An exposed leucine sits in the middle of a β-sheet on this target, a Leviviricetes coat protein, with small side chains around it and several arginines to one side. The binder facing it is an 84-residue helical minibinder.

Target sequence: MAYSDPQTLTVSGNAKSLARTGSGIGNGVFQTSDGEYTLTILHTYGKRNRRAVRFQVKGFSSDPLTPSNNVPVTGQFSVTTDFPVQGIPVADQEALGAALATWLTAGTNANLKKLLGGEA

Starting binder: SHKEKEMKKLAKQILQMVEDNAGTATPDFMDFALEEFVGQADDDFGPNDEEVKGMREEVIAILADAAKNPDAEETIRRMRAVVQ

All the structures, and every gain, loss or tie below, are estimated by computation rather than measured.

That leucine is the target's Leu42. At the start, the binder meets it with Met17 from helix 1 and with Phe29, Phe32 and Glu36 from helix 2. Acidic residues along helix 2 pair with the target's Arg48, Arg50, Arg54 and Lys58. Each trial mutates the current lead, meaning the best design so far, and is compared with it.

The first trial is G39A, and predicted affinity falls. Gly39, in helix 2, only grazes the target's Arg50. Alanine rests against that arginine, but the binder's Glu36 loses contact with target Leu42 and Ala52, and its Phe32 with target Val53. Although alanine usually suits a helix better than glycine, the added methyl may shift how this helix lies on the sheet.

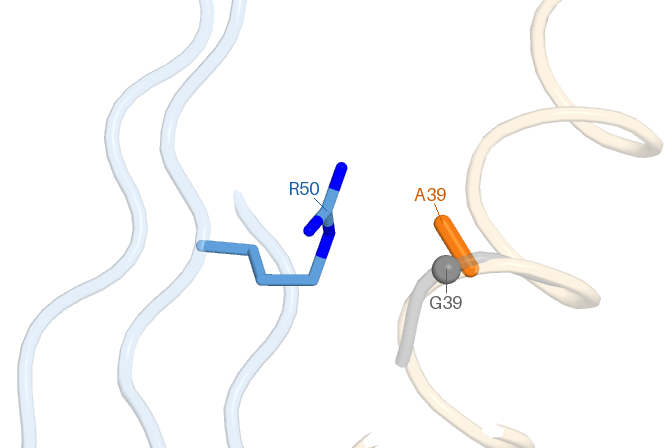
G39A beside target Arg50, with the old side chain in gray, the new one in orange and target residues in blue. Each close-up shows one of several predicted models, with close polar atoms joined by dashes; the text counts only contacts that most of the models share.

Trial 2, E36L/G39L, leaves predicted affinity about the same. Leu36 keeps the glutamate's contacts with target Leu42 and Ala52 but gives up the salt bridge to Arg50, against which the binder's Leu39 now leans. Elsewhere, binder Phe29 loses target Leu42, and binder Asp28 its pairing with target Lys58. Gains and losses may cancel, and the starting design remains the current lead.

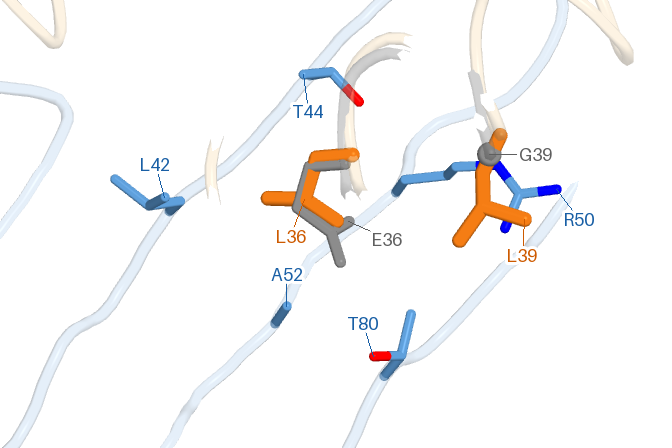
E36L/G39L with target Leu42, Thr44, Arg50 and Ala52.

With A33R/E36D, the design is far inferior by the score. In the current lead, Ala33 lies at the edge of target Leu42, while Glu36 reaches target Leu42, Ala52 and Arg50. The mutant cannot be placed reliably on the target, so there are no new contacts to read. Crowding by arginine and the shorter reach of aspartate are both plausible causes.

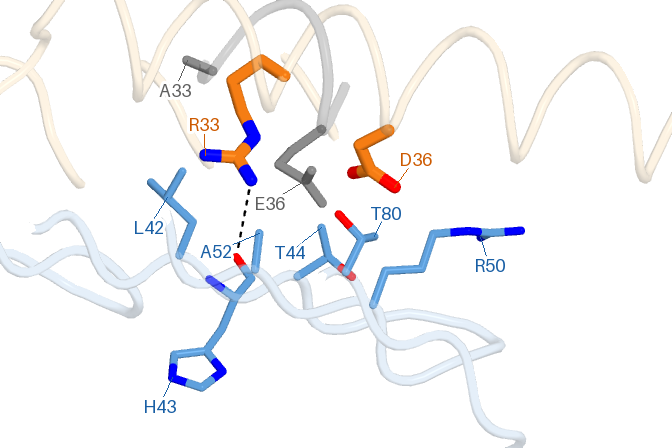
A33R/E36D shown with target Leu42, Thr44, Arg50 and Ala52.

Next comes D28N, which is predicted to boost binding. Asp28, near the start of helix 2, hydrogen-bonds to target Gln56 and forms a salt bridge with Lys58. Asn28 gives up both bonds but still lies against Gln56, and gains a hydrogen bond to target Gln76 and another, through its backbone, to Arg54. An amide can donate as well as accept hydrogen bonds, which may suit this glutamine-lined spot. D28N is carried forward.

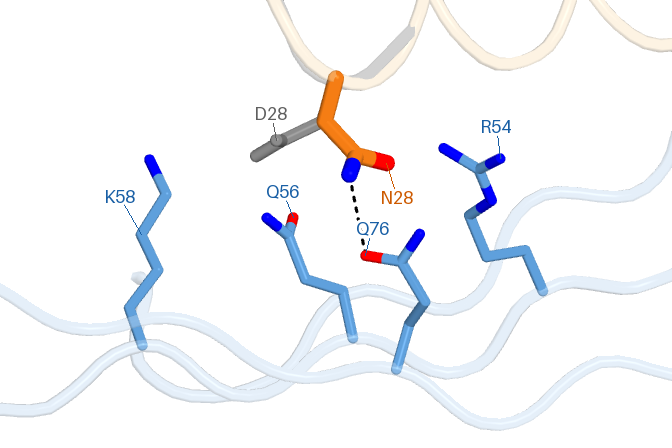
D28N among target Arg54, Gln56, Lys58 and Gln76.

The T24V/G39A variant is expected to be a weaker binder. In the binder's loop between helices 1 and 2, Thr24 only brushes target Thr21, whereas valine settles against both Thr21 and Val29. Ala39 again meets target Arg50, and its neighbor Gln40 loses contact with target Tyr45. Given the first trial, the alanine is the likelier culprit, although the valine is not tested alone.

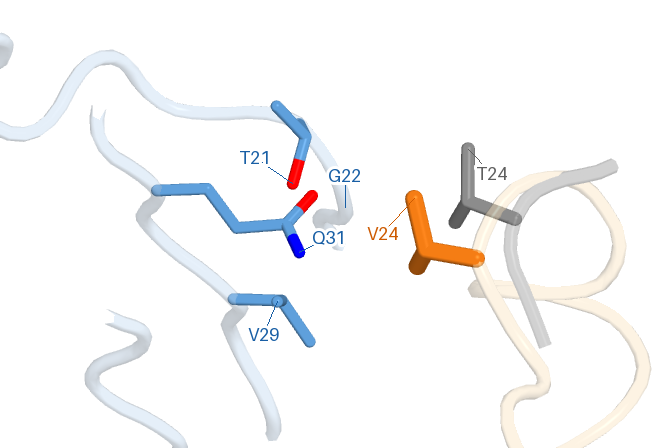
T24V near target Thr21, Gly22, Val29 and Gln31.

In trial 6, E36M, predicted affinity rises. Methionine gives up the glutamate's salt bridge, keeps its contacts with target Leu42 and Ala52, and also lies against His43, Thr44 and Arg50. The backbone of binder Gly39 gains a hydrogen bond to that arginine. A long, flexible, nonpolar side chain seems to fill this part of the sheet without the cost of partly burying a charge. The current lead is now D28N/E36M.

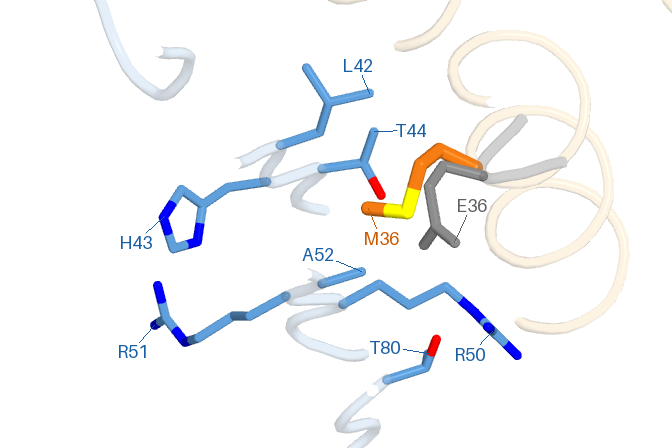
E36M with target Leu42, His43, Thr44, Arg50 and Ala52.

F32V is predicted to diminish binding. The ring of Phe32, in helix 2, spans two target strands, touching Thr40 and Leu42 on one and Ala52, Val53 and Arg54 on the other. Valine no longer reaches Ala52 or Val53, and binder Asn28 trades its hydrogen bonds with target Arg54 and Gln76 for one with Gln56. Being hydrophobic is apparently not enough here, and the breadth of the ring probably matters.

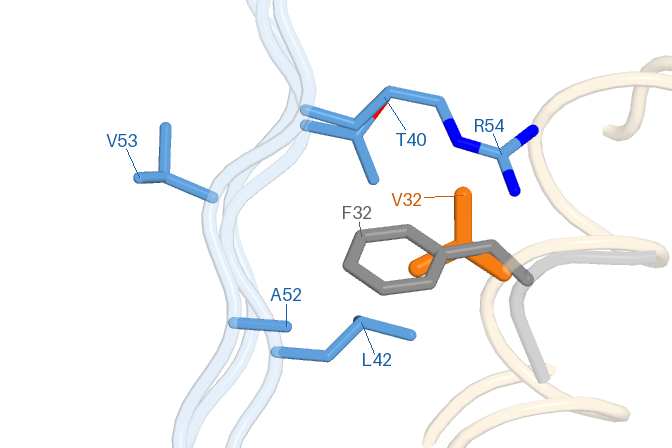
F32V facing target Thr40, Leu42, Ala52, Val53 and Arg54.

Trial 8 combines A33M/Q40S, and predicted affinity decreases. Binder Gln40 hydrogen-bonds to target Thr44 and the backbone of Arg48 while lying against Thr44, Tyr45 and Arg50. Serine retains only the hydrogen bond to Thr44. Met33, like the alanine before it, hardly reaches target Leu42. The lost glutamine contacts are the most visible explanation, though either mutation could contribute.

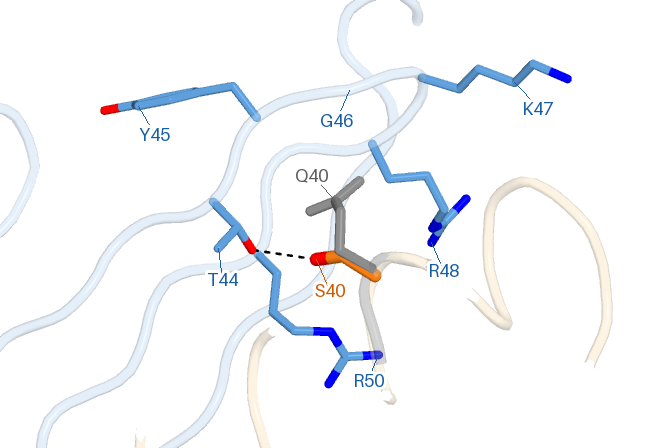
Q40S with target Thr44, Tyr45, Arg48 and Arg50.

On M36Y, predicted affinity falls sharply. Met36 fits among target Leu42, Thr44, Arg50 and Ala52, but with tyrosine no dependable model of the complex emerges. My inference is that a rigid ring with a polar tip cannot adapt to the space that a flexible methionine occupies.

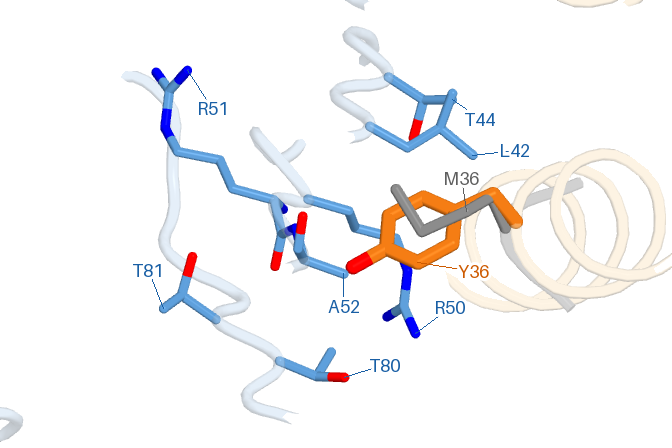
M36Y shown with target Leu42, Thr44, Arg50, Ala52 and Thr80.

The M17I/T24V design is superior by the score. In helix 1, Ile17 keeps the methionine's contact with target Leu42 and adds Asn27. Val24 again sits against target Thr21 and Val29, where threonine made little contact, and binder Asn21 gains a hydrogen bond to the backbone of target Ser23. Both branched, nonpolar side chains plausibly improve the fit on this side of the site, but their shares cannot be separated. Both join the current lead.

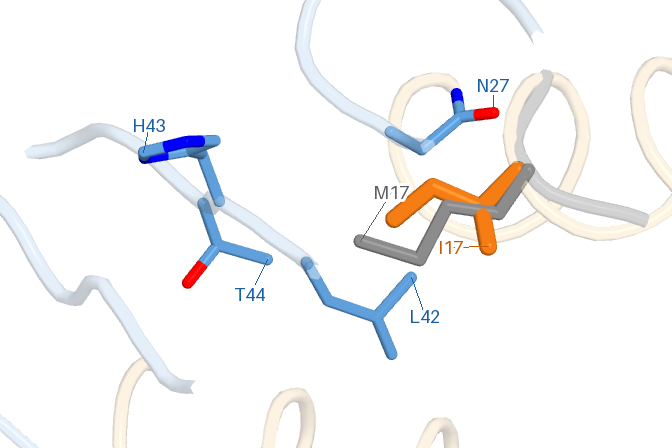
M17I near target Asn27, Leu42, His43 and Thr44.

Trial 11, I17T/M36S, is expected to give a much weaker binder. Thr17 touches the same target residues as isoleucine, Asn27 and Leu42, but brings a hydroxyl to them. Ser36 keeps only target Leu42 from the methionine's broad footprint. Both mutations remove nonpolar surface around that leucine, which probably explains the drop, though either could dominate.

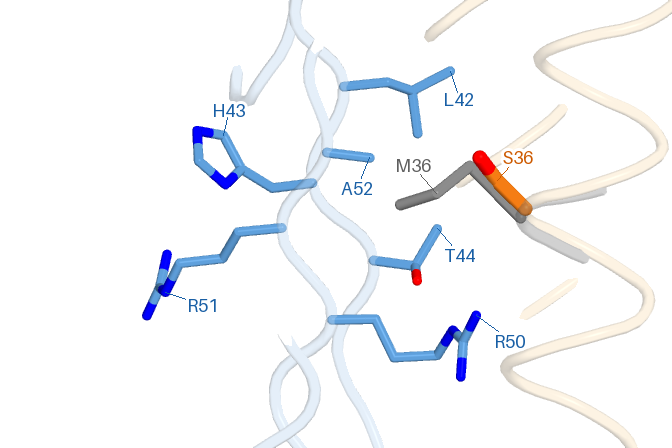
M36S with target Leu42, His43, Thr44, Arg50 and Ala52.

D43S makes no real difference to predicted affinity. Asp43, toward the end of helix 2, forms salt bridges with target Arg48 and Arg50 but also sits near the like charge of target Asp82. Serine drops the salt bridges and hydrogen-bonds to Asp82 instead. Lost attraction and relieved repulsion may roughly balance, and the current lead keeps its aspartate.

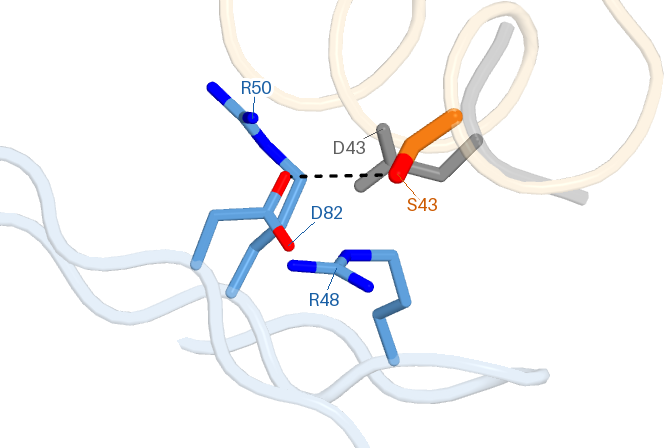
D43S beside target Arg48, Arg50 and Asp82.

With D43A, the design is about level with the current lead by the score. Alanine keeps the aspartate's contact with target Arg48, with neither the salt bridges nor the repulsion from Asp82. Since a plain methyl group does about as well as aspartate or serine, the polar interactions here seem to add little overall.

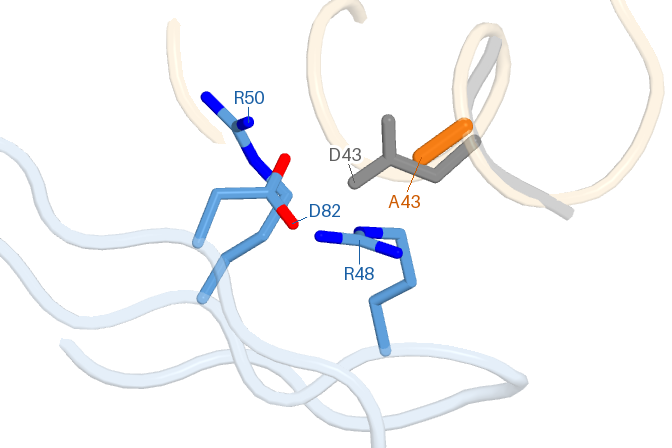
D43A beside target Arg48, Arg50 and Asp82.

Trial 14 is A33I/D43N, which is inferior by the score. Asn43 loses the salt bridges, stays against target Arg48 and hydrogen-bonds to Asp82. Ile33 only skims target Leu42, as alanine does. The contacts do not readily explain the loss. Because position 43 tolerates two other uncharged residues, suspicion falls on isoleucine, whose bulk may disturb the binder's own packing.

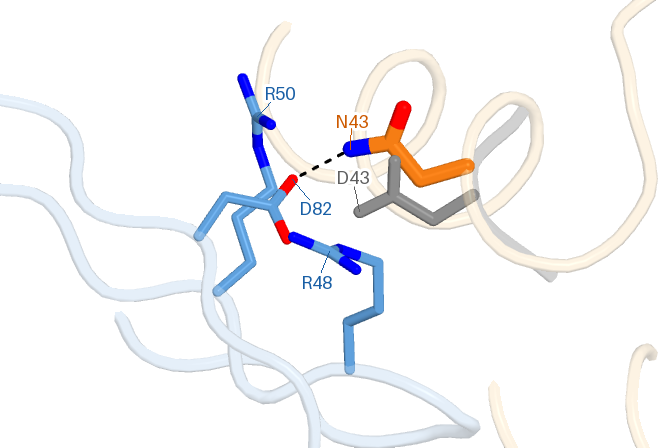
D43N beside target Arg48, Arg50 and Asp82.

I17E is predicted to diminish binding greatly. Glutamate still touches target Asn27 and Leu42, and the binder's Phe29 and Met36 even pick up target Leu42 and Arg51, respectively. The contacts alone would not suggest a loss. The likely cost is chemical: a carboxylate pressed against a leucine sheds water without gaining a charged partner.

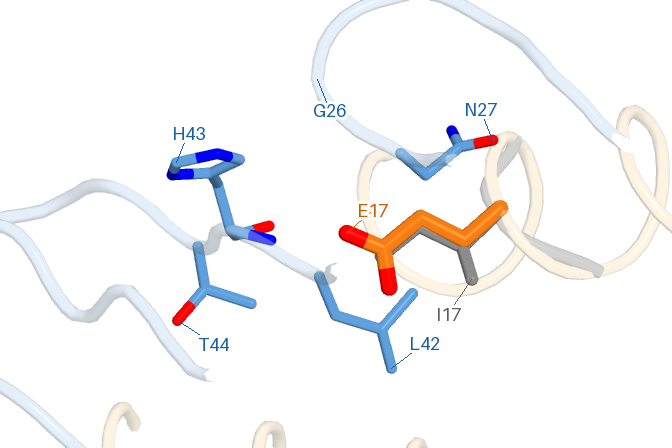
I17E near target Gly26, Asn27, Leu42 and Thr44.

For F29A/E35M, predicted affinity decreases steeply. Binder Phe29 covers target Val29 and Thr40, while alanine makes no lasting contact with the target. Binder Glu35 forms a salt bridge with target Arg54, which methionine scarcely reaches. Helix 2 thus loses an aromatic contact and a charge pair together, and the trial cannot say which matters more.

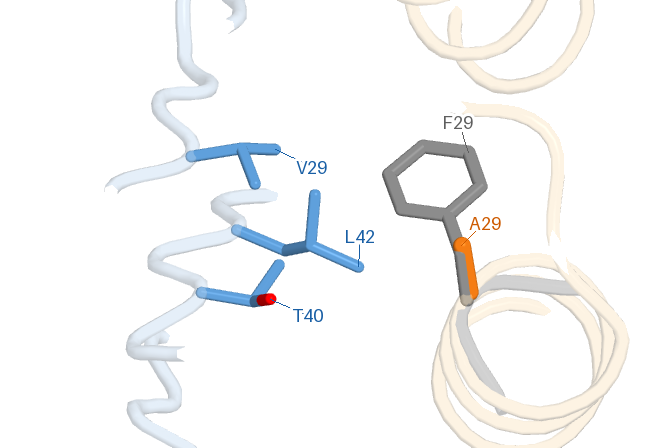
F29A facing target Val29, Thr40 and Leu42.

The best design overall is M17I/T24V/D28N/E36M, reached in trial 10. It is expected to be a much stronger binder than the starting design, and its interface is modelled with confidence.

Final binder: SHKEKEMKKLAKQILQIVEDNAGVATPNFMDFALEMFVGQADDDFGPNDEEVKGMREEVIAILADAAKNPDAEETIRRMRAVVQ

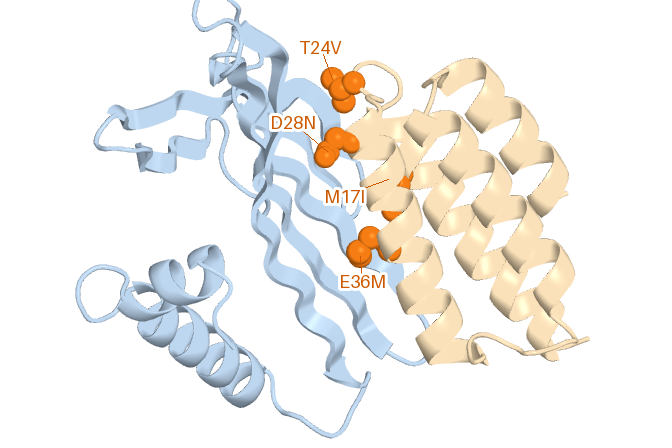
The whole final complex, with the target in pale blue, the binder in pale orange and the side chains of M17I/T24V/D28N/E36M as orange spheres.

For this target, the predictions favor well-fitted nonpolar side chains around Leu42. On the binder, that means isoleucine at 17, a broad aromatic ring at 32 and a flexible methionine at 36. They also favor a neutral amide at 28, near target Gln56 and Gln76. Paired mutations give less direct support for binder Val24 and Phe29 over target Val29, binder Glu35 against target Arg54, and a long hydrogen-bonding glutamine at 40 beside target Thr44. Position 43 is permissive, with aspartate, serine and alanine faring alike.

The predictions argue against a negative charge at binder position 17, shrinking 32 to valine, tyrosine at 36 and alanine in place of Gly39. Short polar residues at 17 or 36 and larger residues in place of Ala33 also look best avoided, though each is tried only alongside another mutation.